# Minibinder design against ribosomal RNA small subunit methyltransferase G

The target is ribosomal RNA small subunit methyltransferase G from Oscillospiraceae.

Target sequence: MLPDFELCCSDFHSAGLILTRELYGKLEKYAEFLVNYNEKVNLTAITEPVEVLRKHFIDSIIMSQQVDIPENSAIIDVGTGAGFPSVPLKLYRPDIRLTLLDSLNKRIDFLRQLCDILEIEAEFIHGRAEDVSKMPEYREKYDFSCARAVANMALLSELCIPFVRVGGSFIAMKGPNEDISLGENAVHILGGTLASVVEYDLFDEKRRIVNVKKISQTPSKYPRNSSQIKKKTL

Starting binder: DDELERELASLYDELYFIMMRLQERGYLTDDDRDRLARLRRRARKMARNPRFRNRAKSFLRQVRAVLEEAAR

Computed backbone of the complex, before any changes:
Amino acid sequence: MLPDFELCCSDFHSAGLILTRELYGKLEKYAEFLVNYNEKVNLTAITEPVEVLRKHFIDSIIMSQQVDIPENSAIIDVGTGAGFPSVPLKLYRPDIRLTLLDSLNKRIDFLRQLCDILEIEAEFIHGRAEDVSKMPEYREKYDFSCARAVANMALLSELCIPFVRVGGSFIAMKGPNEDISLGENAVHILGGTLASVVEYDLFDEKRRIVNVKKISQTPSKYPRNSSQIKKKTL
Amino acid sequence: DDELERELASLYDELYFIMMRLQERGYLTDDDRDRLARLRRRARKMARNPRFRNRAKSFLRQVRAVLEEAAR
Repeated sequence: MLPDFELCCSDFHSAGLILTRELYGKLEKYAEFLVNYNEKVNLTAITEPVEVLRKHFIDSIIMSQQVDIPENSAIIDVGTGAGFPSVPLKLYRPDIRLTLLDSLNKRIDFLRQLCDILEIEAEFIHGRAEDVSKMPEYREKYDFSCARAVANMALLSELCIPFVRVGGSFIAMKGPNEDISLGENAVHILGGTLASVVEYDLFDEKRRIVNVKKISQTPSKYPRNSSQIKKKTL
Repeated sequence: DDELERELASLYDELYFIMMRLQERGYLTDDDRDRLARLRRRARKMARNPRFRNRAKSFLRQVRAVLEEAAR
């Protein structure tokens, strides 16, 4: 399902990463299971082998080179879908303590089976981010929250920042076109600051990683309920 | 620090070529193992700089993964 090992190694190397046979084997299982499952449950539009390698796996793992992630960091992936970015990151960094959050039960079912196949541990949460982050056991309990989604920065920030402990970070993986500064007010209201926006090349694409540093607690009224969020972003 | 960024890139380049030799031969030579030991020492020195500590530890994790692959 993936390209041969040597091509995959070369692509990893150009991204500043190392691909072992063990990791390649797990990524092959991931790709095969994802593409087969995708026939029944729409998880991704990207199923071509080289595109899966580059746009899903390498793009996900490259976070480990662009963000300083301490050993044994607790990370929640908000709206994780098919497990991007955090499942490939967990394969590359097995020490990460991973939580996978998605509002669609069919996606959580996929992720449970995937993690079993890949022999990795994760916590799975079926729920809306704006509901889950109000629960004491999840609110401000993570070193990092992350998301790879098309939603605007203000919306993602309200969904993701409340999970992050003071001193941690929310990491947003974005394409090149959104004006990230338009989310700055929302970030500040939620207790964060835009610490960096790093642009990088992912082969023939421009990508960005946005680091929001959590500098104070999120006020208890945030996140707002789903209706309020849909009506107007912060 | 541009100098440490170039050093880190060099560490990854050197590890990549050792890994490719492992894949071609099926084993690491004594010279390969000596090179890995030097890479580990260079990464440990880099880890003394707080800005590079976690990235150096990440590199050391990859050296361990290559050695584990060689032991199979």

All structures and binding outcomes here are computed predictions, not laboratory measurements.

## 1. Y16H+E69S

In the starting binder, Tyr16 on helix 1 lies against the target's Cys9 and His13. Glu69 on helix 3 touches target Thr20 and Arg21 and hydrogen bonds to the Arg21 backbone.

The pair is predicted to be severely damaging, so the starting design remains the incumbent. The candidate has no reliable placement on the target. Losing the broad tyrosine ring is a plausible cause, but the two changes cannot be separated.

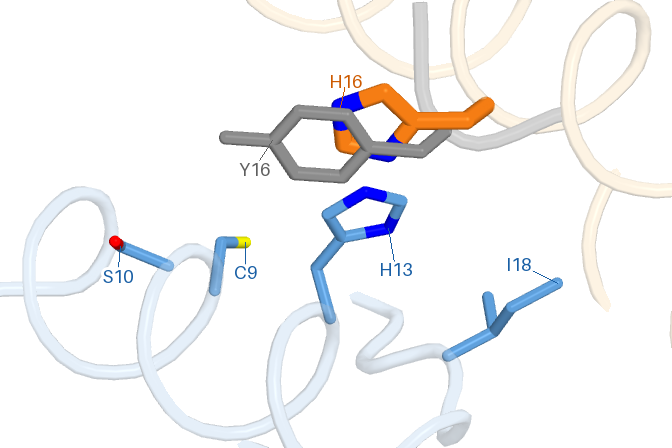
Y16H near target Cys9, Ser10, His13 and Ile18, with the old side chain gray, the new one orange and target residues blue. Here and below, any dashes link polar atoms that lie close in one sampled model; some don't hold up in repeat predictions, and the text doesn't count them.

## 2. Y12I

Binder Tyr12, on helix 1, rests on the target's Ile18 and hydrogen bonds to its Gln65.

Isoleucine is expected to enhance affinity, and this candidate becomes the incumbent. Ile12 gives up the hydrogen bond but covers both Gly16 and Ile18 in a target loop. Binder Tyr16 also reaches target Ser10, and binder Lys57 forms a salt bridge with target Glu71, although some packing is lost elsewhere. A compact hydrophobic side chain probably fits this loop better than a long ring.

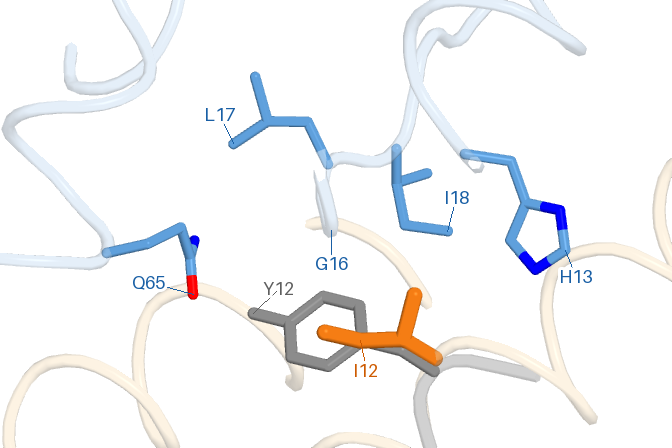
Y12I with target His13, Gly16, Leu17, Ile18 and Gln65.

## 3. N54A

Asn54, on binder helix 3, runs along another target loop, touching Ile69 and Pro70 and hydrogen bonding to Asp68 and the backbone of Glu71.

The change is predicted to be advantageous and is carried forward. The binder shifts, leaving Ala54 against target Asp68. Binder Lys57 trades target Glu71 for Asp68, and binder Ser58 meets target Gln65. The small methyl group may let the helix settle more comfortably, while the lost hydrogen bonds may have offered little over bonds to water.

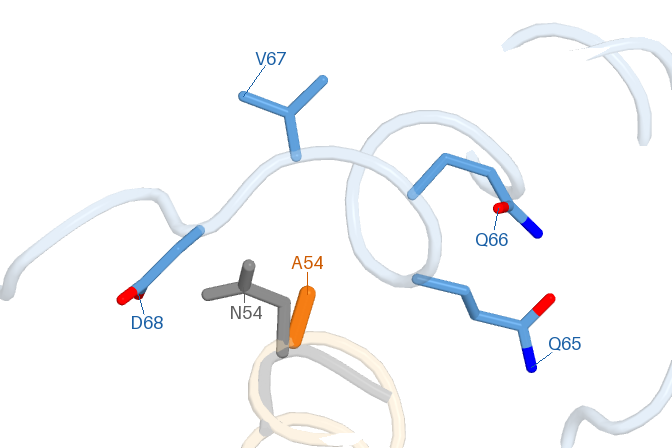
N54A, with the old binder overlaid on the new pose, beside target Gln65, Gln66, Val67 and Asp68.

## 4. M19K+S58D

Binder Met19, on helix 1, contacts the target's Ile18 and Thr20. Ser58, on helix 3, sits against target Gln65.

Together these changes are expected to reduce affinity sharply, and the incumbent stays. No dependable pose emerges. Both put a charge against uncharged target residues, where shedding water is likely to be costly, so either could be responsible.

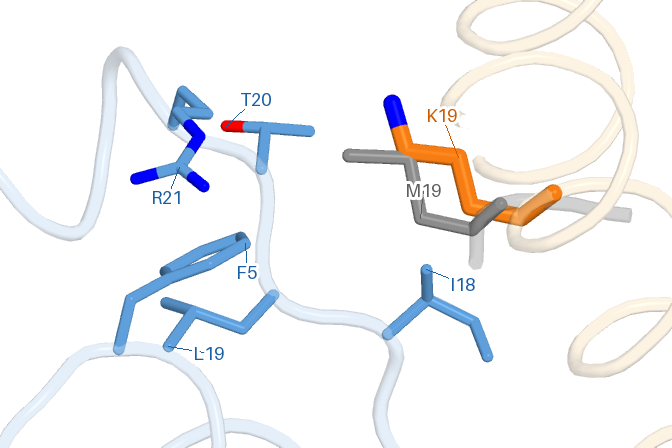
M19K with target Phe5, Ile18, Leu19, Thr20 and Arg21.

## 5. E24R

Glu24, on binder helix 1, makes no lasting contact with the target.

Arginine here is predicted to be advantageous, giving a new incumbent. Arg24 has no stable partner either, but the binder moves. Its Ile12 regains target Ile18, its Tyr16 regains Ser10, and its Ala54 slides from Asp68 to Pro70, while the Lys57 bridge to target Asp68 breaks. Direct contacts do not explain the gain, though a positive charge may suit the acidic residues on the target's first helix.

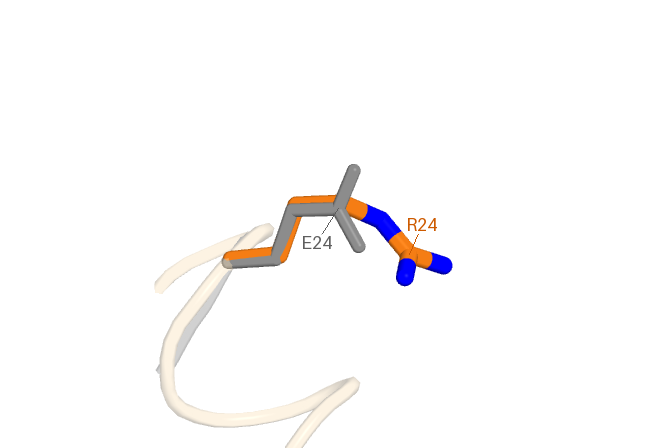
E24R, with the old binder overlaid on the new pose and no target residue near enough to draw.

## 6. Q23Y

Binder Gln23, on helix 1, lies against the target's Glu6 and hydrogen bonds to both Glu6 and Arg21.

This candidate is expected to reduce affinity and is set aside. Tyr23 packs against target Phe5 and Arg21 and bonds to the Arg21 backbone, but the binder shifts. Its Ile12, Tyr16 and Ala54 lose target Ile18, Ser10 and Pro70, respectively. In this background, accommodating the ring seems to cost more than it returns.

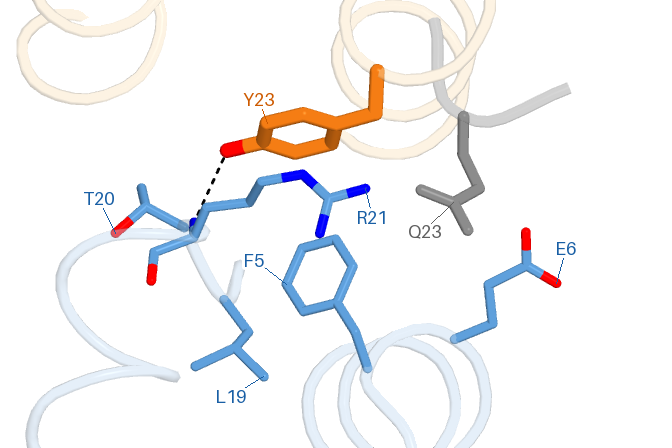
Q23Y with target Phe5, Glu6, Leu19, Thr20 and Arg21.

## 7. E7R

Glu7, early in binder helix 1, has no persistent target partner.

The charge reversal is predicted to be damaging, and the incumbent holds. Arg7 also stays clear of the target, while the salt bridge from binder Arg61 to target Asp95 disappears. The contacts do not show how the two are linked, but extra positive charge is evidently not helpful everywhere.

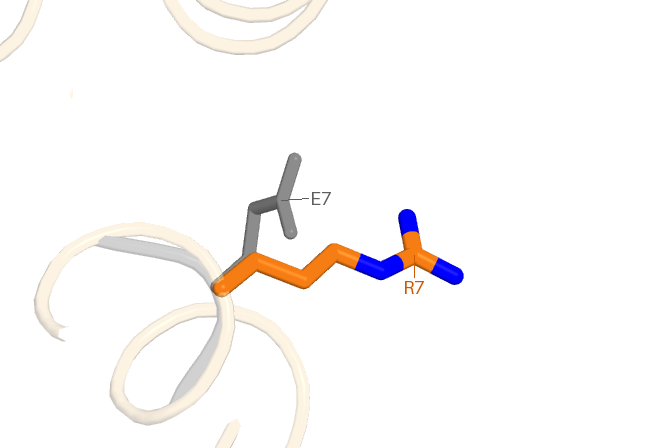
E7R, with the old binder overlaid on the new pose and no target residue within drawing range.

## 8. R51G

Arg51, on binder helix 3, only grazes the target's Asp68.

Glycine is expected to reduce affinity, so Arg51 is kept. Gly51 makes no lasting contact, and the binder slips, losing packing on target Ile18, Ser10 and Pro70 while gaining some on Thr20 and Arg93. Glycine's flexibility may loosen the helix, or the arginine may have supplied a useful attraction to the acidic target loop.

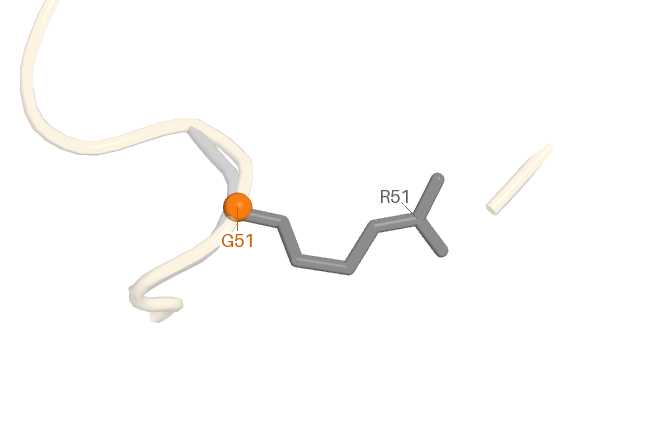
R51G, with the old binder overlaid on the new pose and no target residue close enough to show.

## 9. Q23Y+E69G

Binder Gln23 hydrogen bonds to the target's Glu6 and Arg21. Binder Glu69 also lies against that arginine and forms a salt bridge with it.

The combination is predicted to be advantageous, and both changes enter the incumbent. Tyr23 now rests on target Phe5 and Glu6, Gly69 has no steady contact, and binder Arg24 gains a salt bridge to target Glu6. Since Q23Y alone was unfavorable in the same background, E69G makes the difference when the tyrosine is present. Removing the glutamate may relieve crowding around target Arg21, letting the ring fit without displacing the binder. E69G is not tested alone.

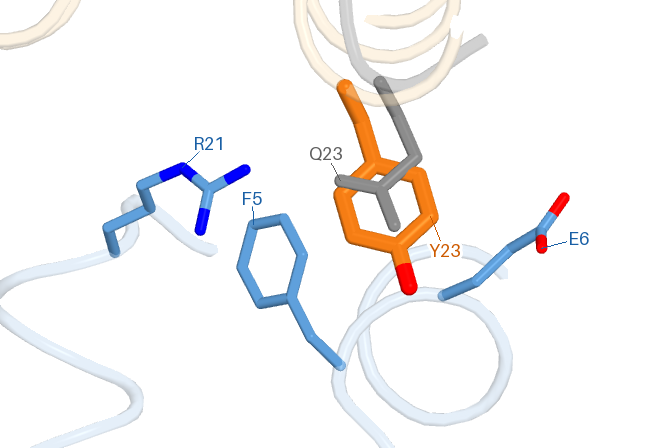
Q23Y, from the paired change, with target Phe5, Glu6 and Arg21.

## 10. Q62R

Gln62, on binder helix 3, touches the target's Ile18 and Thr20 and hydrogen bonds to its Tyr92.

The prediction is that arginine reduces affinity, and it is not retained. Arg62 keeps the packing, adds some on target Tyr92, and bonds to that residue's backbone instead. Extra contact does not help here, perhaps because a neutral amide suits this partly hydrophobic site better than a bulky charged group.

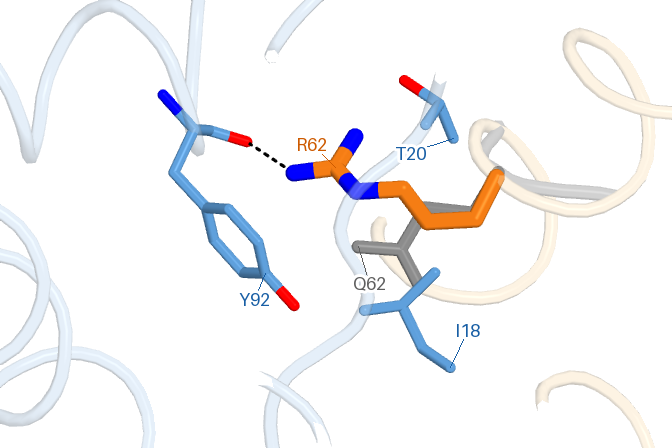
Q62R with target Ile18, Thr20 and Tyr92.

## 11. A54E

Binder Ala54 sits against the target's Pro70.

Glutamate is predicted to be highly damaging, leaving the incumbent in place. Glu54 touches target Pro70 and Glu71 and bonds to the Glu71 backbone, but brings two negative charges together. The binder shifts, its Arg55 loses a hydrogen bond to target Gln65, and its Lys57 stops packing on Glu71. Repulsion and added bulk probably both contribute.

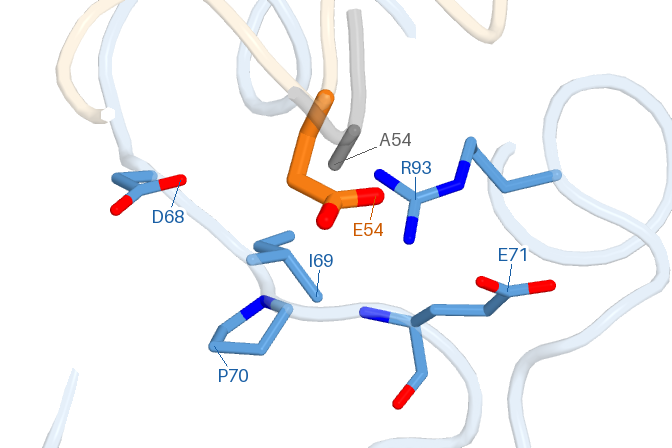
A54E with target Asp68, Ile69, Pro70, Glu71 and Arg93.

## 12. Y16R+Q62E

Binder Tyr16 spans the target's Cys9, Ser10 and His13, while binder Gln62 contacts target Ile18, Thr20 and Tyr92.

A steep loss of affinity is expected, and neither change is kept. The binder relocates, with Arg16 against target Lys231, Lys232 and Thr233, and Glu62 unfavorably close to target Glu178. Charging two neutral interface positions likely spoils the original site, though their separate effects are unknown.

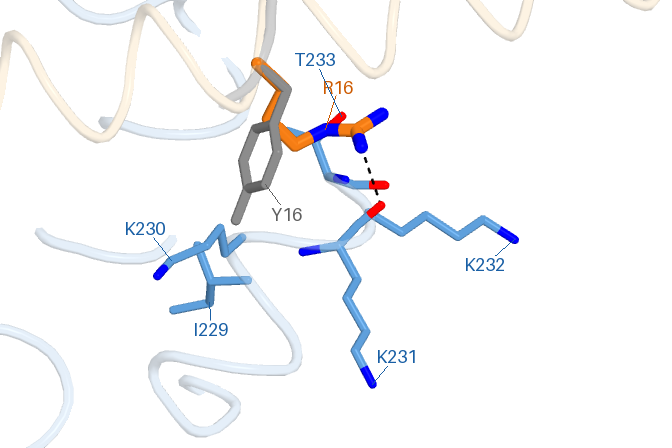
Y16R, with the old binder overlaid on the new pose, beside target Ile229, Lys230, Lys231, Lys232 and Thr233.

## 13. A54L

The methyl group of binder Ala54 contacts target Pro70.

Leucine is predicted to be strongly damaging, so alanine stays. Leu54 lies along target Gln65, Gln66, Val67 and Asp68. The displaced binder gains some contacts but loses those from its Ile12 to target Ile18, Tyr16 to Ser10 and Arg55 to Gln65. With asparagine, glutamate and leucine all faring worse than alanine, size looks like the common problem.

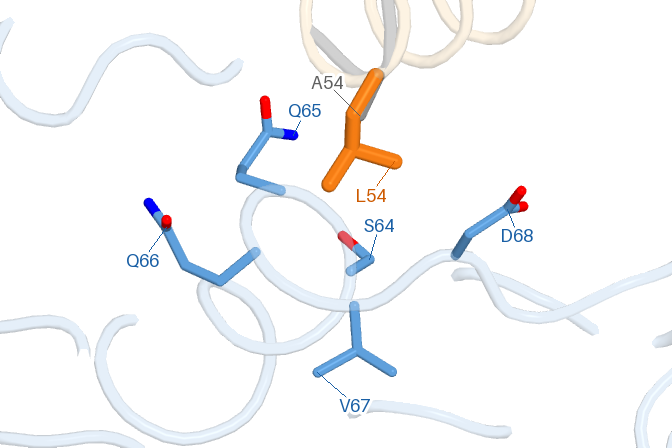
A54L, with the old binder overlaid on the new pose, beside target Ser64, Gln65, Gln66, Val67 and Asp68.

## 14. I12D+R55W

Binder Ile12 covers the target's Gly16 and Ile18. Arg55, on binder helix 3, leans on target Gln65 and hydrogen bonds to it.

This candidate is expected to reduce affinity greatly and does not replace the incumbent. The binder adopts another pose, in which neither new residue holds a target contact. Aspartate is a poor match for a hydrophobic patch, and tryptophan lacks arginine's flexible polar reach, so either might be the cause.

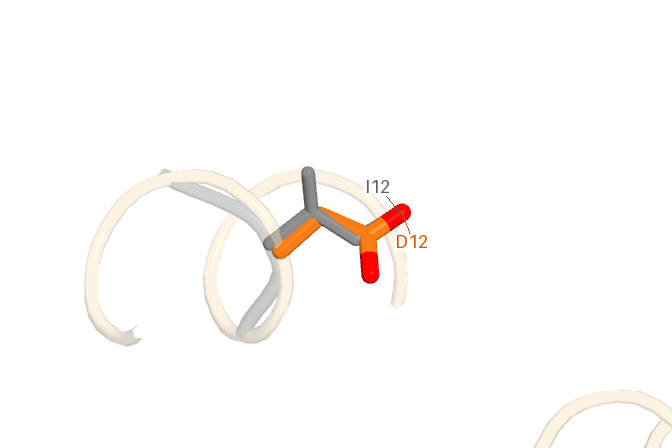
I12D, with the old binder overlaid on the new pose and no target residue near enough to draw.

## 15. D13E

Asp13, on binder helix 1, hydrogen bonds to the target's His13.

Although it preserves charge, the change is predicted to be very damaging and is dropped. The binder takes a different pose, and Glu13 finds no stable partner. The bond to the histidine may depend on aspartate's shorter reach, though one lost bond hardly explains so large an effect.

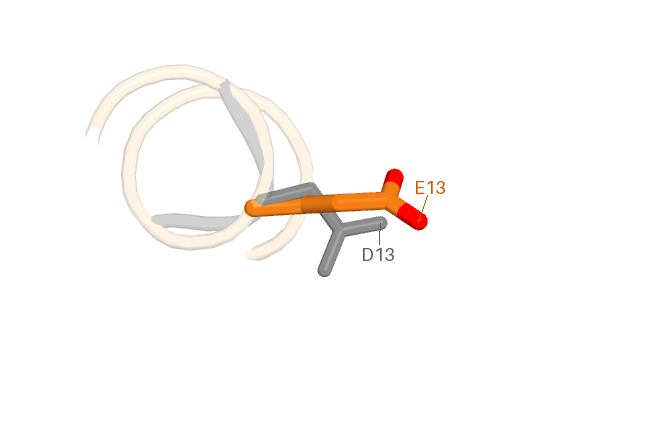
D13E, with the old binder overlaid on the new pose and no target residue within drawing range.

## What the target favors

The best design is candidate 9, which carries Y12I+Q23Y+E24R+N54A+E69G. Its modelled interface is confident, and it is predicted to bind far better than the starting design.

Final binder: DDELERELASLIDELYFIMMRLYRRGYLTDDDRDRLARLRRRARKMARNPRFRARAKSFLRQVRAVLEGAAR

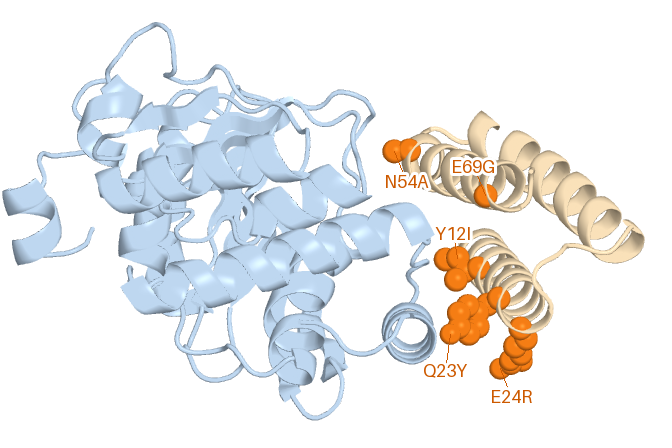
The final complex, with the target pale blue, the binder pale orange and side chains that differ from the start as orange spheres.

On binder helix 1, the predictions favor a compact hydrophobic residue at position 12, joining Leu15 and Met19 around the target's Ile18. They favor a short acid, Asp13, for target His13, and keep the ring of Tyr16 across the target's first helix, with Met20 beside it on Cys9. Binder Tyr23 suits target Phe5 and Glu6 when accompanied by Gly69, and binder Arg24 then pairs with Glu6.

On helix 3, they favor a small side chain at position 54 against target Pro70, and neutral Gln62 by target Ile18, Thr20 and Tyr92. Binder Arg55, Lys57 and Arg61 provide polar links to target Gln65, Glu71 and Asp95, respectively, though none is changed on its own.

The predictions argue against bulk or negative charge at binder position 54, a longer acid at 13, glycine at 51 and arginine at 7 or 62. Charges at binder positions 12, 16, 19 and 58 also look risky, although that evidence comes only from paired changes.